# Minibinder replacements against a HIT family protein from Hahellaceae

The target was a HIT family protein from Hahellaceae.

Target sequence: MQWLSLAVSDCRFCGLVKGTETASVIHQDKDCLAMMDLFPISPGHLLIVPTRHVERFDELTLEELDALSRMTHKLSAAVMLTQLKAKQRPDGYNILNNNGTVAQQHLPHLHIHIIPRYKRDLLKVTGHLFLHAPGLFIAKARRKRLDEQAQLLGSSLAGL

Starting minibinder sequence: SKFEEMLKKLMKAMEELMKVVKKMLKKMKKAAKETGESPDDEDDVDEYFTAEEKQELNNRQFDVLFLMEGAQHLYFQER

Structure prediction before any mutation:
């Protein structure tokens, strides 16, 4: 009961890969899963994860590294081509990946953030953070909007 | 519990973010008063803030983001 299967079974990303959890999925293949962040700090905020339960970037095989890096590159391009906010494409993006608890990795499954950025959004990101804090535990309320954004990003991704 | 400890860290990070935001809004209001221009959501915040001030705000925002992720993860495990 205290063995490894509990840690893996408690991983939401592993559940998403297996189909036992749901998300607004952008793309899934044998190596990668990409989905909308449940509590986006900007329109189009997304996550990319390897399908294998691996904790840190340095623990990827070279084949997994190649697949994950290529998907991150393609989704960055897709983000720049997509009208994720009323008739507006992003003006840039952040790519973030934390490795280890001292580096603020609190989920033990490797994940890469792509955070779209818009002109004059610096204070608006703060607004999104505080708007989502009360709903931290009620994630389903935003699902319809996130599904729509995932479809838009998926379409842009497919055209690349 | 680990969840409760994470919530305490999250609340502290949110407090620190608010201190920075309040400082920045006060600076924008003061600058607008001195120039006669009205700061609004169409103003370019780059005109009011140094790279260092913008980086501090980003650092505090990302602190909150990562602690929210941790809180959700622990909530998922404990429910």
């Amino acid at each position: 009961m205290q063995w490894l299967s509990l840690a893996v079974s408690d991983c939401r990303f592993c559940g998403l890969v297996k189909g036992t959890e749901t998300a607004s999925v952008i793309h899934q293949d044998k190596d990668c899963l990409a989905m909308m962040d449940l509590f986006p700090i900007s329109p189009g905020h997304l996550l990319i994860v390897p399908t294998r339960h691996v904790e840190r970037f340095d623990e990827l095989t070279l084949e997994e590294l190649d697949a994950l890096s290529r998907m991150t590159h393609k989704l960055s391009a897709a983000v720049m081509l997509t009208q994720l906010k009323a008739k507006q494409r992003p003006d840039g993006y952040n790519i973030l990946n934390n490795n280890g608890t001292v580096a603020q990795q609190h989920l033990p499954h490797l994940h890469i953030h792509i955070i779209p950025r818009y002109k004059r959004d610096l204070l608006k990101v703060t607004g999104h953070l505080f708007l989502h804090a009360p709903g931290l535990f009620i994630a389903k309320a935003r699902r319809k909007r996130l599904d729509e954004q995932a479809q838009l990003l998926g379409s842009s991704l497919a055209g690349l | 519990s680990k969840f409760e400890e994470m919530l305490k860290k999250l609340m502290k990070a949110m407090e620190e973010l608010m201190k920075v935001v309040k400082k920045m809004l006060k600076k924008m209001k003061k600058a607008a008063k001195e120039t006669g221009e009205s700061p609004d959501d169409e103003d370019d915040v780059d005109e009011y803030f140094t790279a260092e001030e913008k980086q501090e705000l980003n650092n505090r925002q990302f602190d909150v983001l990562f602690l929210m992720e941790g809180a959700q993860h622990l909530y998922f495990q404990e429910r």

All structures and binding outcomes here were computed predictions, not measurements.

## Leu65→Met and Phe66→Pro

In binder helix 3, Leu65 lay against target Ile41, His45 and His113, and Phe66 against target Leu96, Asn98 and Gln104. Judged against the parent sequence (the best design so far, initially the starting one), these replacements conferred greatly diminished predicted binding. Met65 kept leucine's partners and added target Ile115, but Pro66 retained only Gln104. Proline may have cost both packing and helix stability.

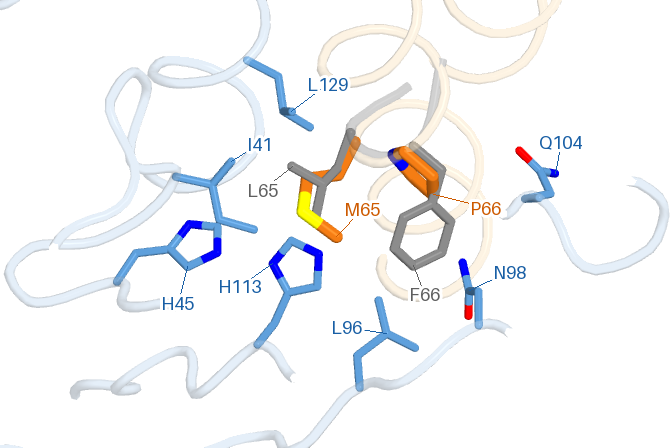
Leu65→Met and Phe66→Pro near target Ile41, His45, Leu96 and Gln104, with old side chains gray, new ones orange and target residues blue. Here and below, any dashes link polar atoms that lie close in one sampled model; the text counts only contacts that most of the models share.

## Met68→Trp and Gly70→Ala

Further along helix 3, Met68 contacted target Leu129 and Ala133, while Gly70 grazed target His106 and Leu107. The pair was a predicted loss for binding. Ala70 met His106, and Trp68 traded methionine's partners for target Phe39 and His132, perhaps because its rigid ring did not fit the same space.

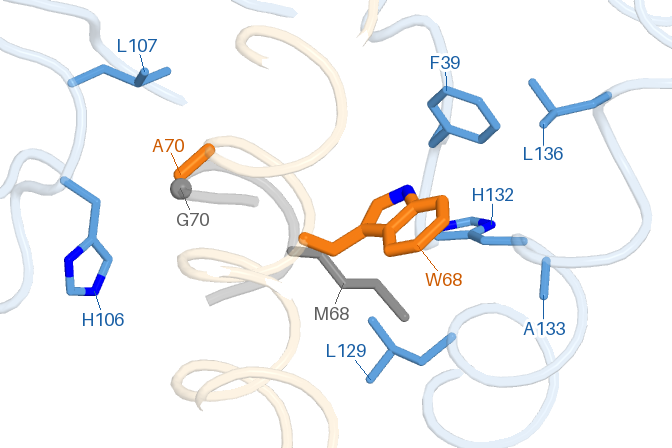
Met68→Trp and Gly70→Ala near target Phe39, His106, Leu129 and Ala133.

## Met14→Phe and Glu69→Gln

Met14 in helix 1 touched target Phe130 and Ala133. Glu69 in helix 3 touched target Leu107 and hydrogen-bonded to His111 and His113, despite lying near the target's like-charged Asp37. These replacements probably impaired binding, according to the prediction. Phe14 contacted target Leu129 and Phe130, while Gln69 lost the His111 bond, which may have mattered more than relieving the repulsion.

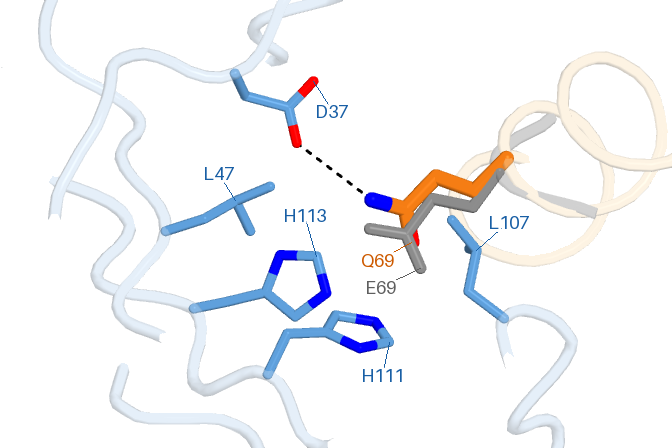
Glu69→Gln near target Asp37, His111 and His113.

## Asp41→Tyr, Gln61→Ser, Phe66→His and Glu69→Leu

The binder's loop residue Asp41 brushed target Arg120. Gln61 in helix 3 touched target Val125 and Leu129 and hydrogen-bonded to Thr126 and the Leu122 backbone, while Phe66 and Glu69 held the contacts described above. The variant appeared to impair modeled binding severely. No reliable bound arrangement emerged, plausibly because serine was too short, and leucine too nonpolar, to preserve the hydrogen bonds.

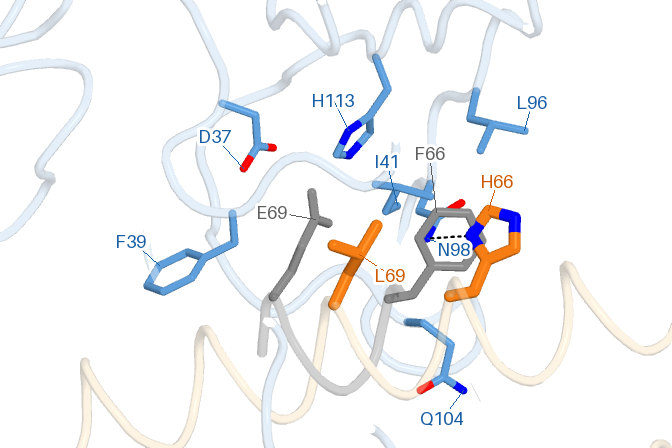
Phe66→His and Glu69→Leu near target Asp37, Leu96 and His113.

## Gln72→Val and Phe76→Gln

Late in helix 3, Gln72 rested on target Phe39, and Phe76 on target Asp10, Arg12 and Glu21. Against the parent sequence, the replacements conferred essentially no change in predicted binding. Val72 still reached Phe39, but Gln76 only skimmed Arg12, suggesting that the ring's packing on this charged patch contributed little.

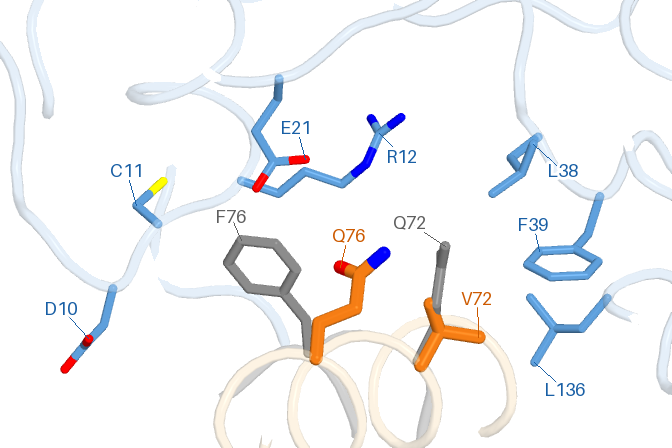
Phe76→Gln and Gln72→Val near target Asp10, Arg12, Glu21 and Phe39.

## Met24→Leu and Asp63→Lys

Met24 in helix 1 hardly reached target Leu122, and Asp63 in helix 3 hydrogen-bonded to target Gln104. The pair was a predicted gain for binding and was carried forward in the parent sequence. Leu24 made no lasting contact, Lys63 only grazed Gln104, and binder Val45 newly met target Leu123. These contacts did not clearly explain the gain.

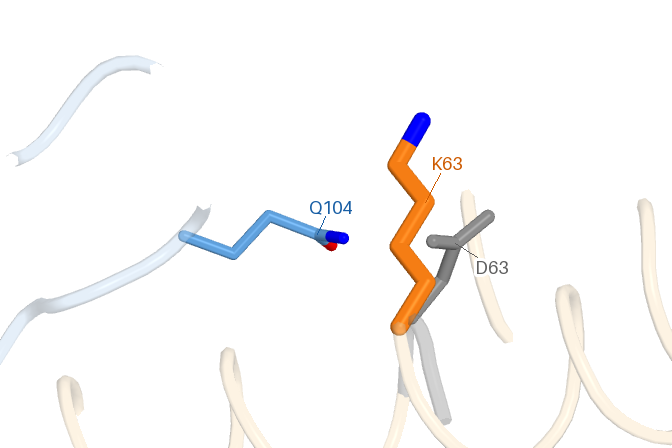
Asp63→Lys beside target Gln104.

## Glu42→Gln, Leu65→Glu, Glu69→Lys and Tyr75→Phe

Glu42 in helix 2 now only brushed target Arg120. In helix 3, Leu65 lay on target Ile41, His45 and His113, Glu69 bonded to His111 and His113, and Tyr75 touched Phe137. The prediction indicated that this variant probably impaired binding severely, and it yielded no dependable complex. Putting a charge into the packed site at 65 and reversing the one at 69 were both plausible causes.

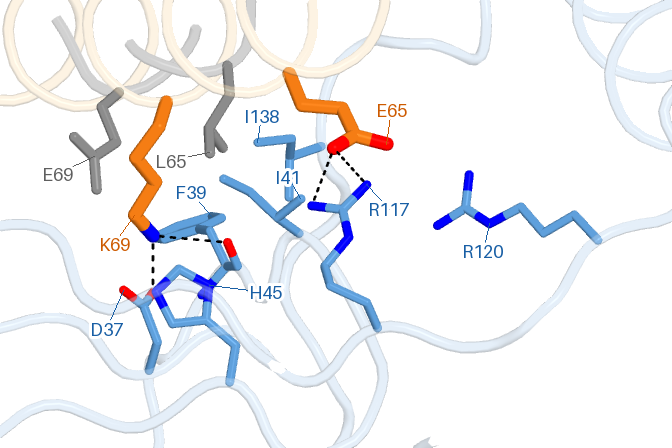
Glu69→Lys and Leu65→Glu near target Asp37, Ile41 and His45.

## Leu17→His and Leu67→Tyr

Leu17 in helix 1 contacted target Thr126 and Phe130, and Leu67 in helix 3 contacted target His106. The replacements appeared to impair modeled binding. Both new residues kept those partners, and His17 added a hydrogen bond to Thr126, but binder Val21 lost its contact there. The new bond may not have repaid the cost of placing a polar ring against Phe130.

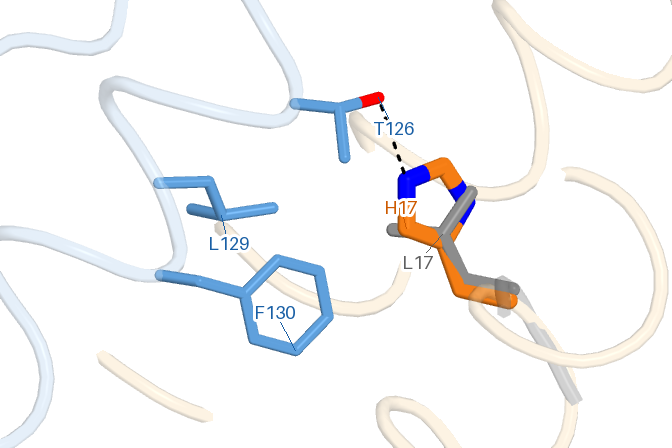
Leu17→His near target Thr126, Leu129 and Phe130.

## Val45→Ile and Phe76→Ile

Val45 in helix 2 touched target Leu123, and Phe76 touched target Arg12. Compared with the parent sequence, the variant conferred about the same predicted binding. Ile45 kept Leu123, as suited a conservative hydrophobic replacement. Ile76 made only marginal contact with Arg12, again suggesting that the ring was dispensable here.

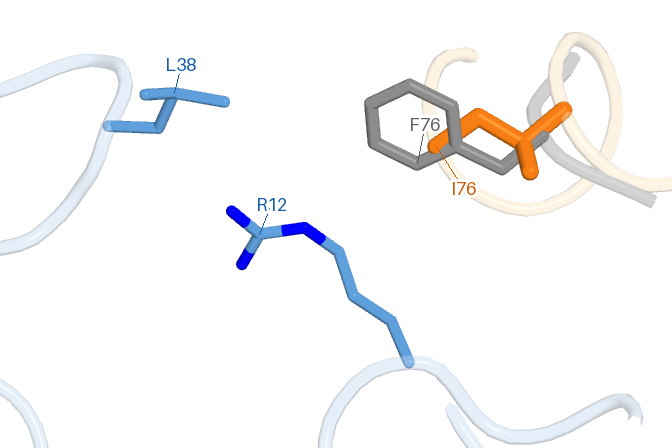
Phe76→Ile near target Arg12 and Leu38.

## Asp46→Arg and Gln77→Tyr

Asp46 in helix 2 lay against target Leu122, and Gln77 at the end of helix 3 against target Asp10. The pair was a predicted loss for binding. Tyr77 added target Arg12 and a hydrogen bond to Glu21, but Arg46 had no stable partner and binder Val45 lost target Leu123. Loosening helix 2 may have outweighed the added contacts.

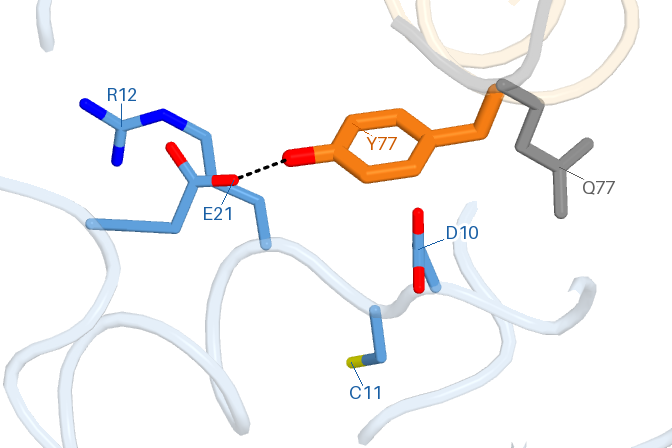
Gln77→Tyr near target Asp10, Arg12 and Glu21.

## Phe66→Met and Glu69→Asp

Phe66 sat on target Leu96, Asn98 and Gln104, and Glu69 bonded to target His111 and His113. Their replacement probably impaired binding severely in the model, which could not place the binder with confidence. Methionine remained hydrophobic and aspartate remained acidic, so ring shape, side-chain reach or both seemed to matter.

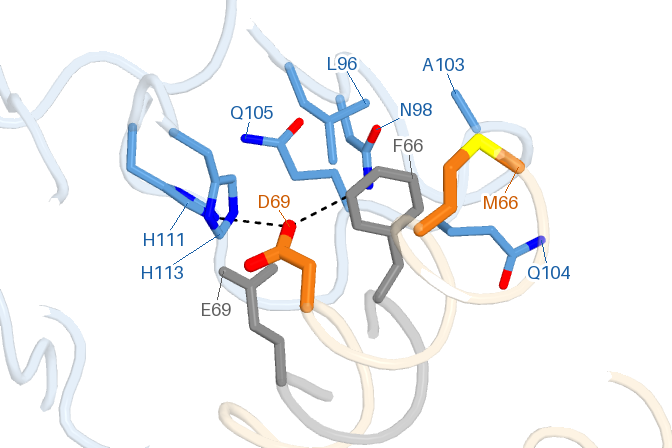
Glu69→Asp and Phe66→Met near target Leu96, Asn98, His111 and His113.

## Met6→Ser, Gln61→Leu, Phe66→Gln and Glu69→Leu

Met6 in helix 1 touched target His106. Gln61 bonded to target Leu122 and Thr126, Phe66 covered Leu96, and Glu69 bonded to the histidine pair. The variant appeared to impair predicted binding greatly, leaving no trustworthy bound structure. Leucine side chains could not make the hydrogen bonds at 61 or 69, a likely contributor.

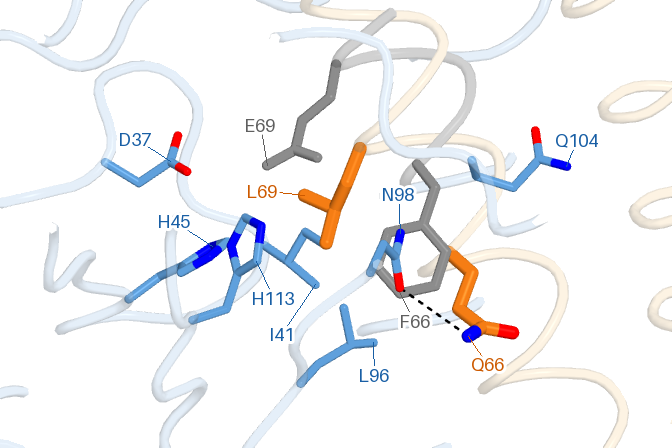
Glu69→Leu and Phe66→Gln near target Asp37, Leu96 and His113.

## Leu10→Phe, Phe49→Tyr, Phe66→Val and Tyr75→His

Leu10 in helix 1 skimmed target Leu136, and the binder's loop residue Phe49 touched target Leu122. Phe66 lay on target Leu96, Asn98 and Gln104, and Tyr75 on Phe137. Judged against the parent sequence, the replacements conferred far weaker predicted binding, with no credible docking. Short, branched valine may have filled the site at 66 poorly, though its effect was not isolated.

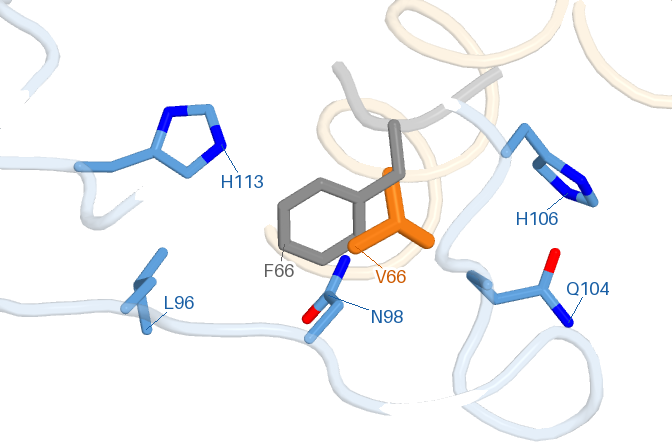
Phe66→Val near target Leu96, Asn98 and Gln104.

## Glu5→Lys, Asp43→Glu, Phe76→His and Arg79→Lys

Glu5 in helix 1 had no regular target partner. Asp43 in helix 2 touched target Arg120, Phe76 touched target Arg12, and the binder's terminal Arg79 formed a salt bridge with target Glu21. The variant was roughly binding-neutral in the prediction. Neither lysine engaged the target, Glu43 grazed Arg120, and His76 kept Arg12 while bonding to Glu21. These peripheral exchanges apparently counted for little or canceled out.

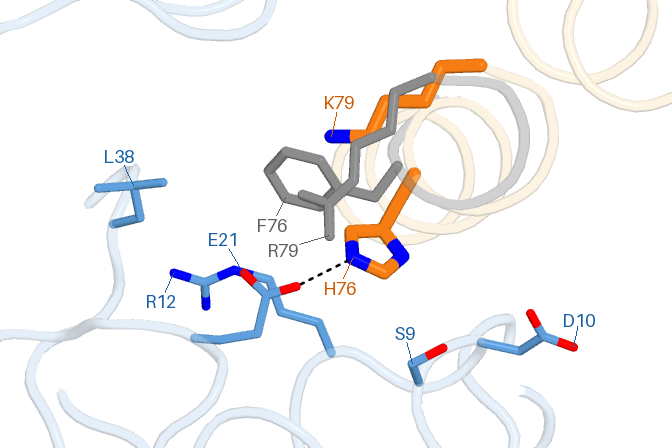
Phe76→His and Arg79→Lys near target Arg12 and Glu21.

## Met14→Leu, Leu65→Val, Phe66→Asn and Tyr75→Met

Met14 contacted target Phe130 and Ala133, and Tyr75 contacted Phe137. Leu65 and Phe66 covered the target patches around Ile41 and Leu96. By the prediction, these replacements probably impaired binding. Leu14 kept only Phe130, Val65 kept only Ile41, and Met75 shifted to target Leu136. Asn66 hydrogen-bonded to target Asn98 but left Leu96, so the smaller side chains likely gave up too much packing.

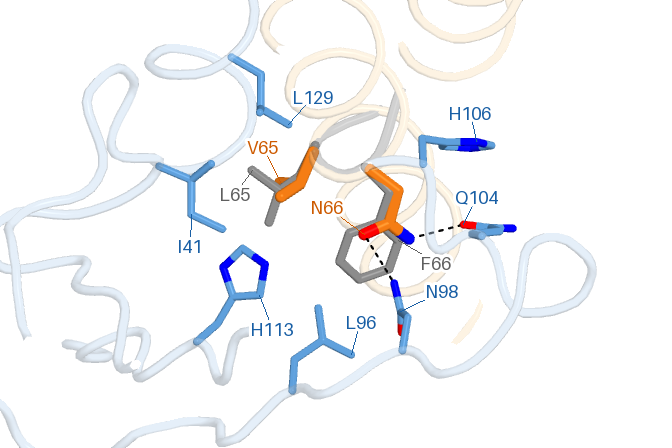
Phe66→Asn and Leu65→Val near target Ile41, Leu96 and Asn98.

## Glu42→Lys, Phe49→Met, Asn58→Gln and Val64→Ala

Glu42 brushed target Arg120, and Phe49 lay on target Leu122. In helix 3, Asn58 scarcely reached target Arg117 and Leu122, while Val64 touched Leu129. The variant appeared to improve modeled binding and became the parent sequence. Lys42 grazed target Leu123, and Met49 and Ala64 kept their predecessors' partners. The longer Gln58 hydrogen-bonded to Arg117, a plausible but unisolated source of the gain.

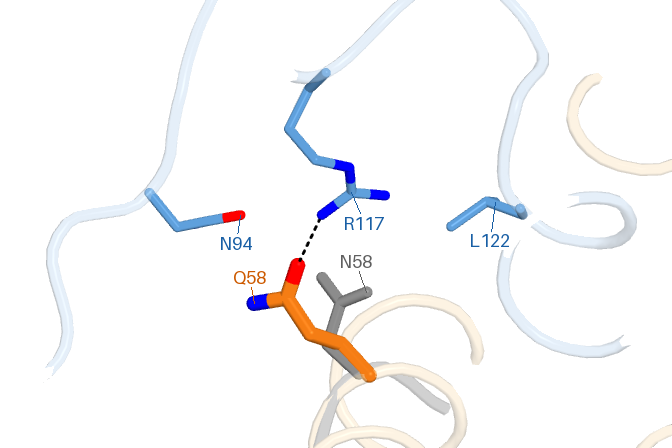
Asn58→Gln near target Asn94, Arg117 and Leu122.

## Asp46→Arg and His73→Tyr

Asp46 now touched target Arg120 and Leu122, and His73 in helix 3 touched target Leu107 and Pro108. Against the parent sequence, the pair conferred diminished predicted binding. Tyr73 kept the same partners. Arg46 formed a salt bridge with target Asp121 but approached the like-charged Arg117, and binder Asp44 and Glu47 lost their salt bridges to Arg120. As before, arginine may have unsettled helix 2.

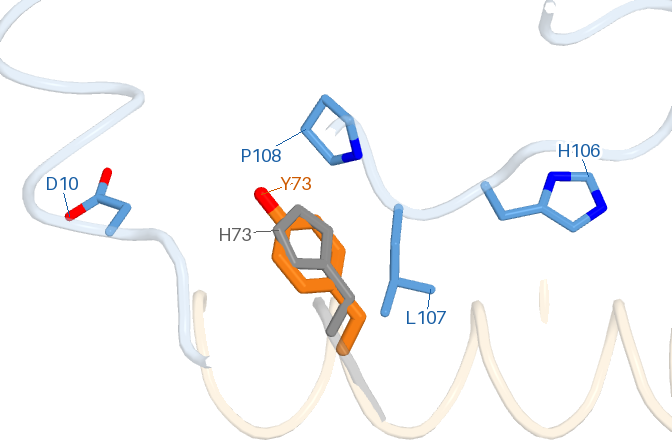
His73→Tyr near target Leu107 and Pro108.

## Met14→Phe, Asp46→Glu, Leu65→His and Gln72→His

Met14 contacted target Leu129, Phe130 and Ala133, and Asp46 contacted Arg120 and Leu122. Leu65 lay on target Ile41, His45 and His113, and Gln72 on Phe39. The set was a predicted gain for binding and was carried into the parent sequence.

Phe14 kept methionine's partners, Glu46 kept Leu122, and His72 added target Leu136. His65 nestled against target Phe39, Ile41 and His45 and hydrogen-bonded to Asp37 and the Phe39 backbone. Its ring may have suited this partly polar site by combining packing with hydrogen bonding, though no variant tested it alone.

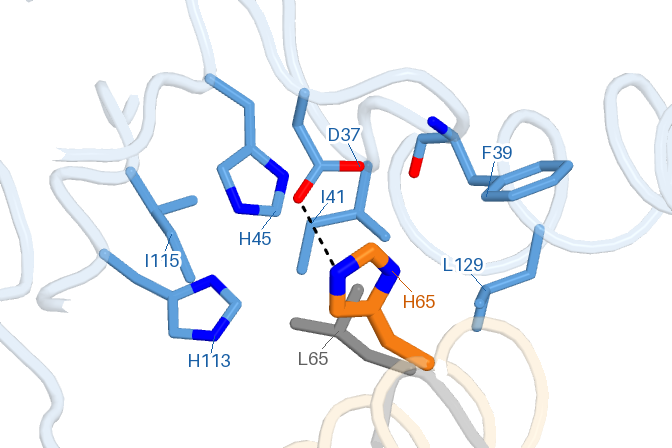
Leu65→His near target Asp37, Phe39, Ile41 and His45.

## Phe14→Met, Asp43→Glu, His72→Pro and Phe76→His

Phe14 touched target Leu129, Phe130 and Ala133, while Asp43 touched Arg120 and formed a salt bridge with Lys124. His72 contacted target Phe39 and Leu136, and Phe76 now lay on Phe137, Ile138 and Ala139. These replacements probably impaired binding, the prediction suggested. Met14 lost Ala133, Glu43 lost the salt bridge, and neither Pro72 nor His76 stayed in contact. Proline may have disrupted helix 3, and Phe76 may have mattered more on its new hydrophobic patch.

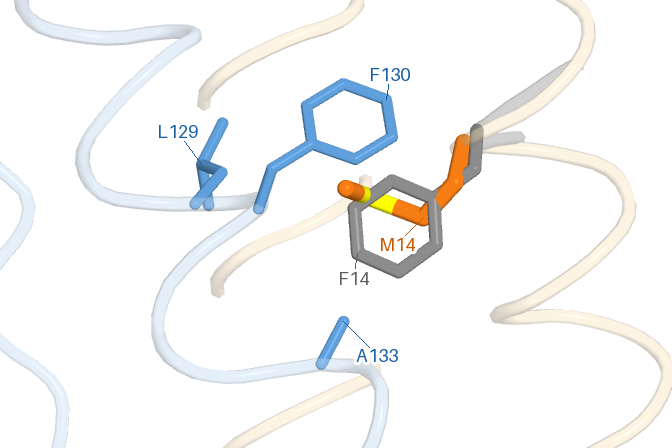
Phe14→Met near target Leu129, Phe130 and Ala133.

## The best design and what the predictions favored

The best design combined Met14→Phe, Met24→Leu, Glu42→Lys, Asp46→Glu, Phe49→Met, Asn58→Gln, Asp63→Lys, Val64→Ala, Leu65→His and Gln72→His. Its predicted binding was far better than the starting design's, and its interface was modeled with confidence.

Final sequence: SKFEEMLKKLMKAFEELMKVVKKLLKKMKKAAKETGESPDDKDDVEEYMTAEEKQELQNRQFKAHFLMEGAHHLYFQER

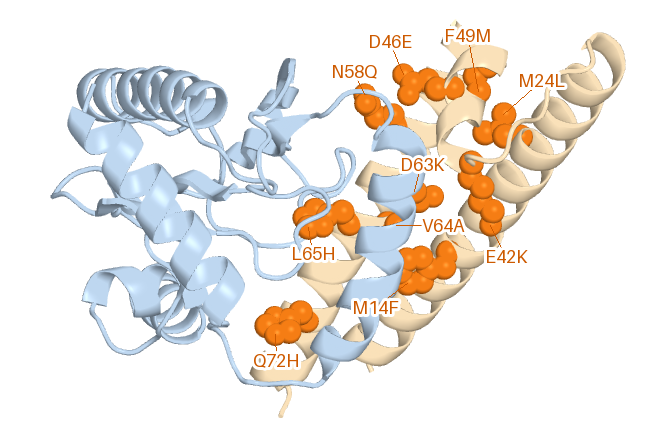
The final complex, with the target pale blue, the binder pale orange and side chains that differ from the start as orange spheres.

The predictions favored an interface carried by binder helix 3. Every variant replacing Gln61, Phe66 or Glu69 fared worse, although each carried other replacements too. Position 61 suited a long amide reaching target Thr126 and the Leu122 backbone, 66 an aromatic ring beside Asn98 and Gln104, and 69 a full-length acid reaching His111. The best design also placed Phe62 on target Ile41, Leu96 and Ile115, with hydrogen bonds from Gln58 to Arg117 and from His65 to Asp37 and Phe39.

Around this core, the predictions favored hydrophobic binder residues at 14, 17 and 68 against the target helix spanning Thr126 to Ala133, and at 45 and 49 against Leu123 and Leu122. Acidic binder residues at 41, 43 and 44 complemented target Arg120 and Lys124. Position 76 tolerated variety while it faced target Arg12, but perhaps not once it lay on Phe137. Choices to avoid, judging from the combinations tried, were proline in helix 3, arginine at 46, tryptophan at 68, and small side chains at 65 and 66.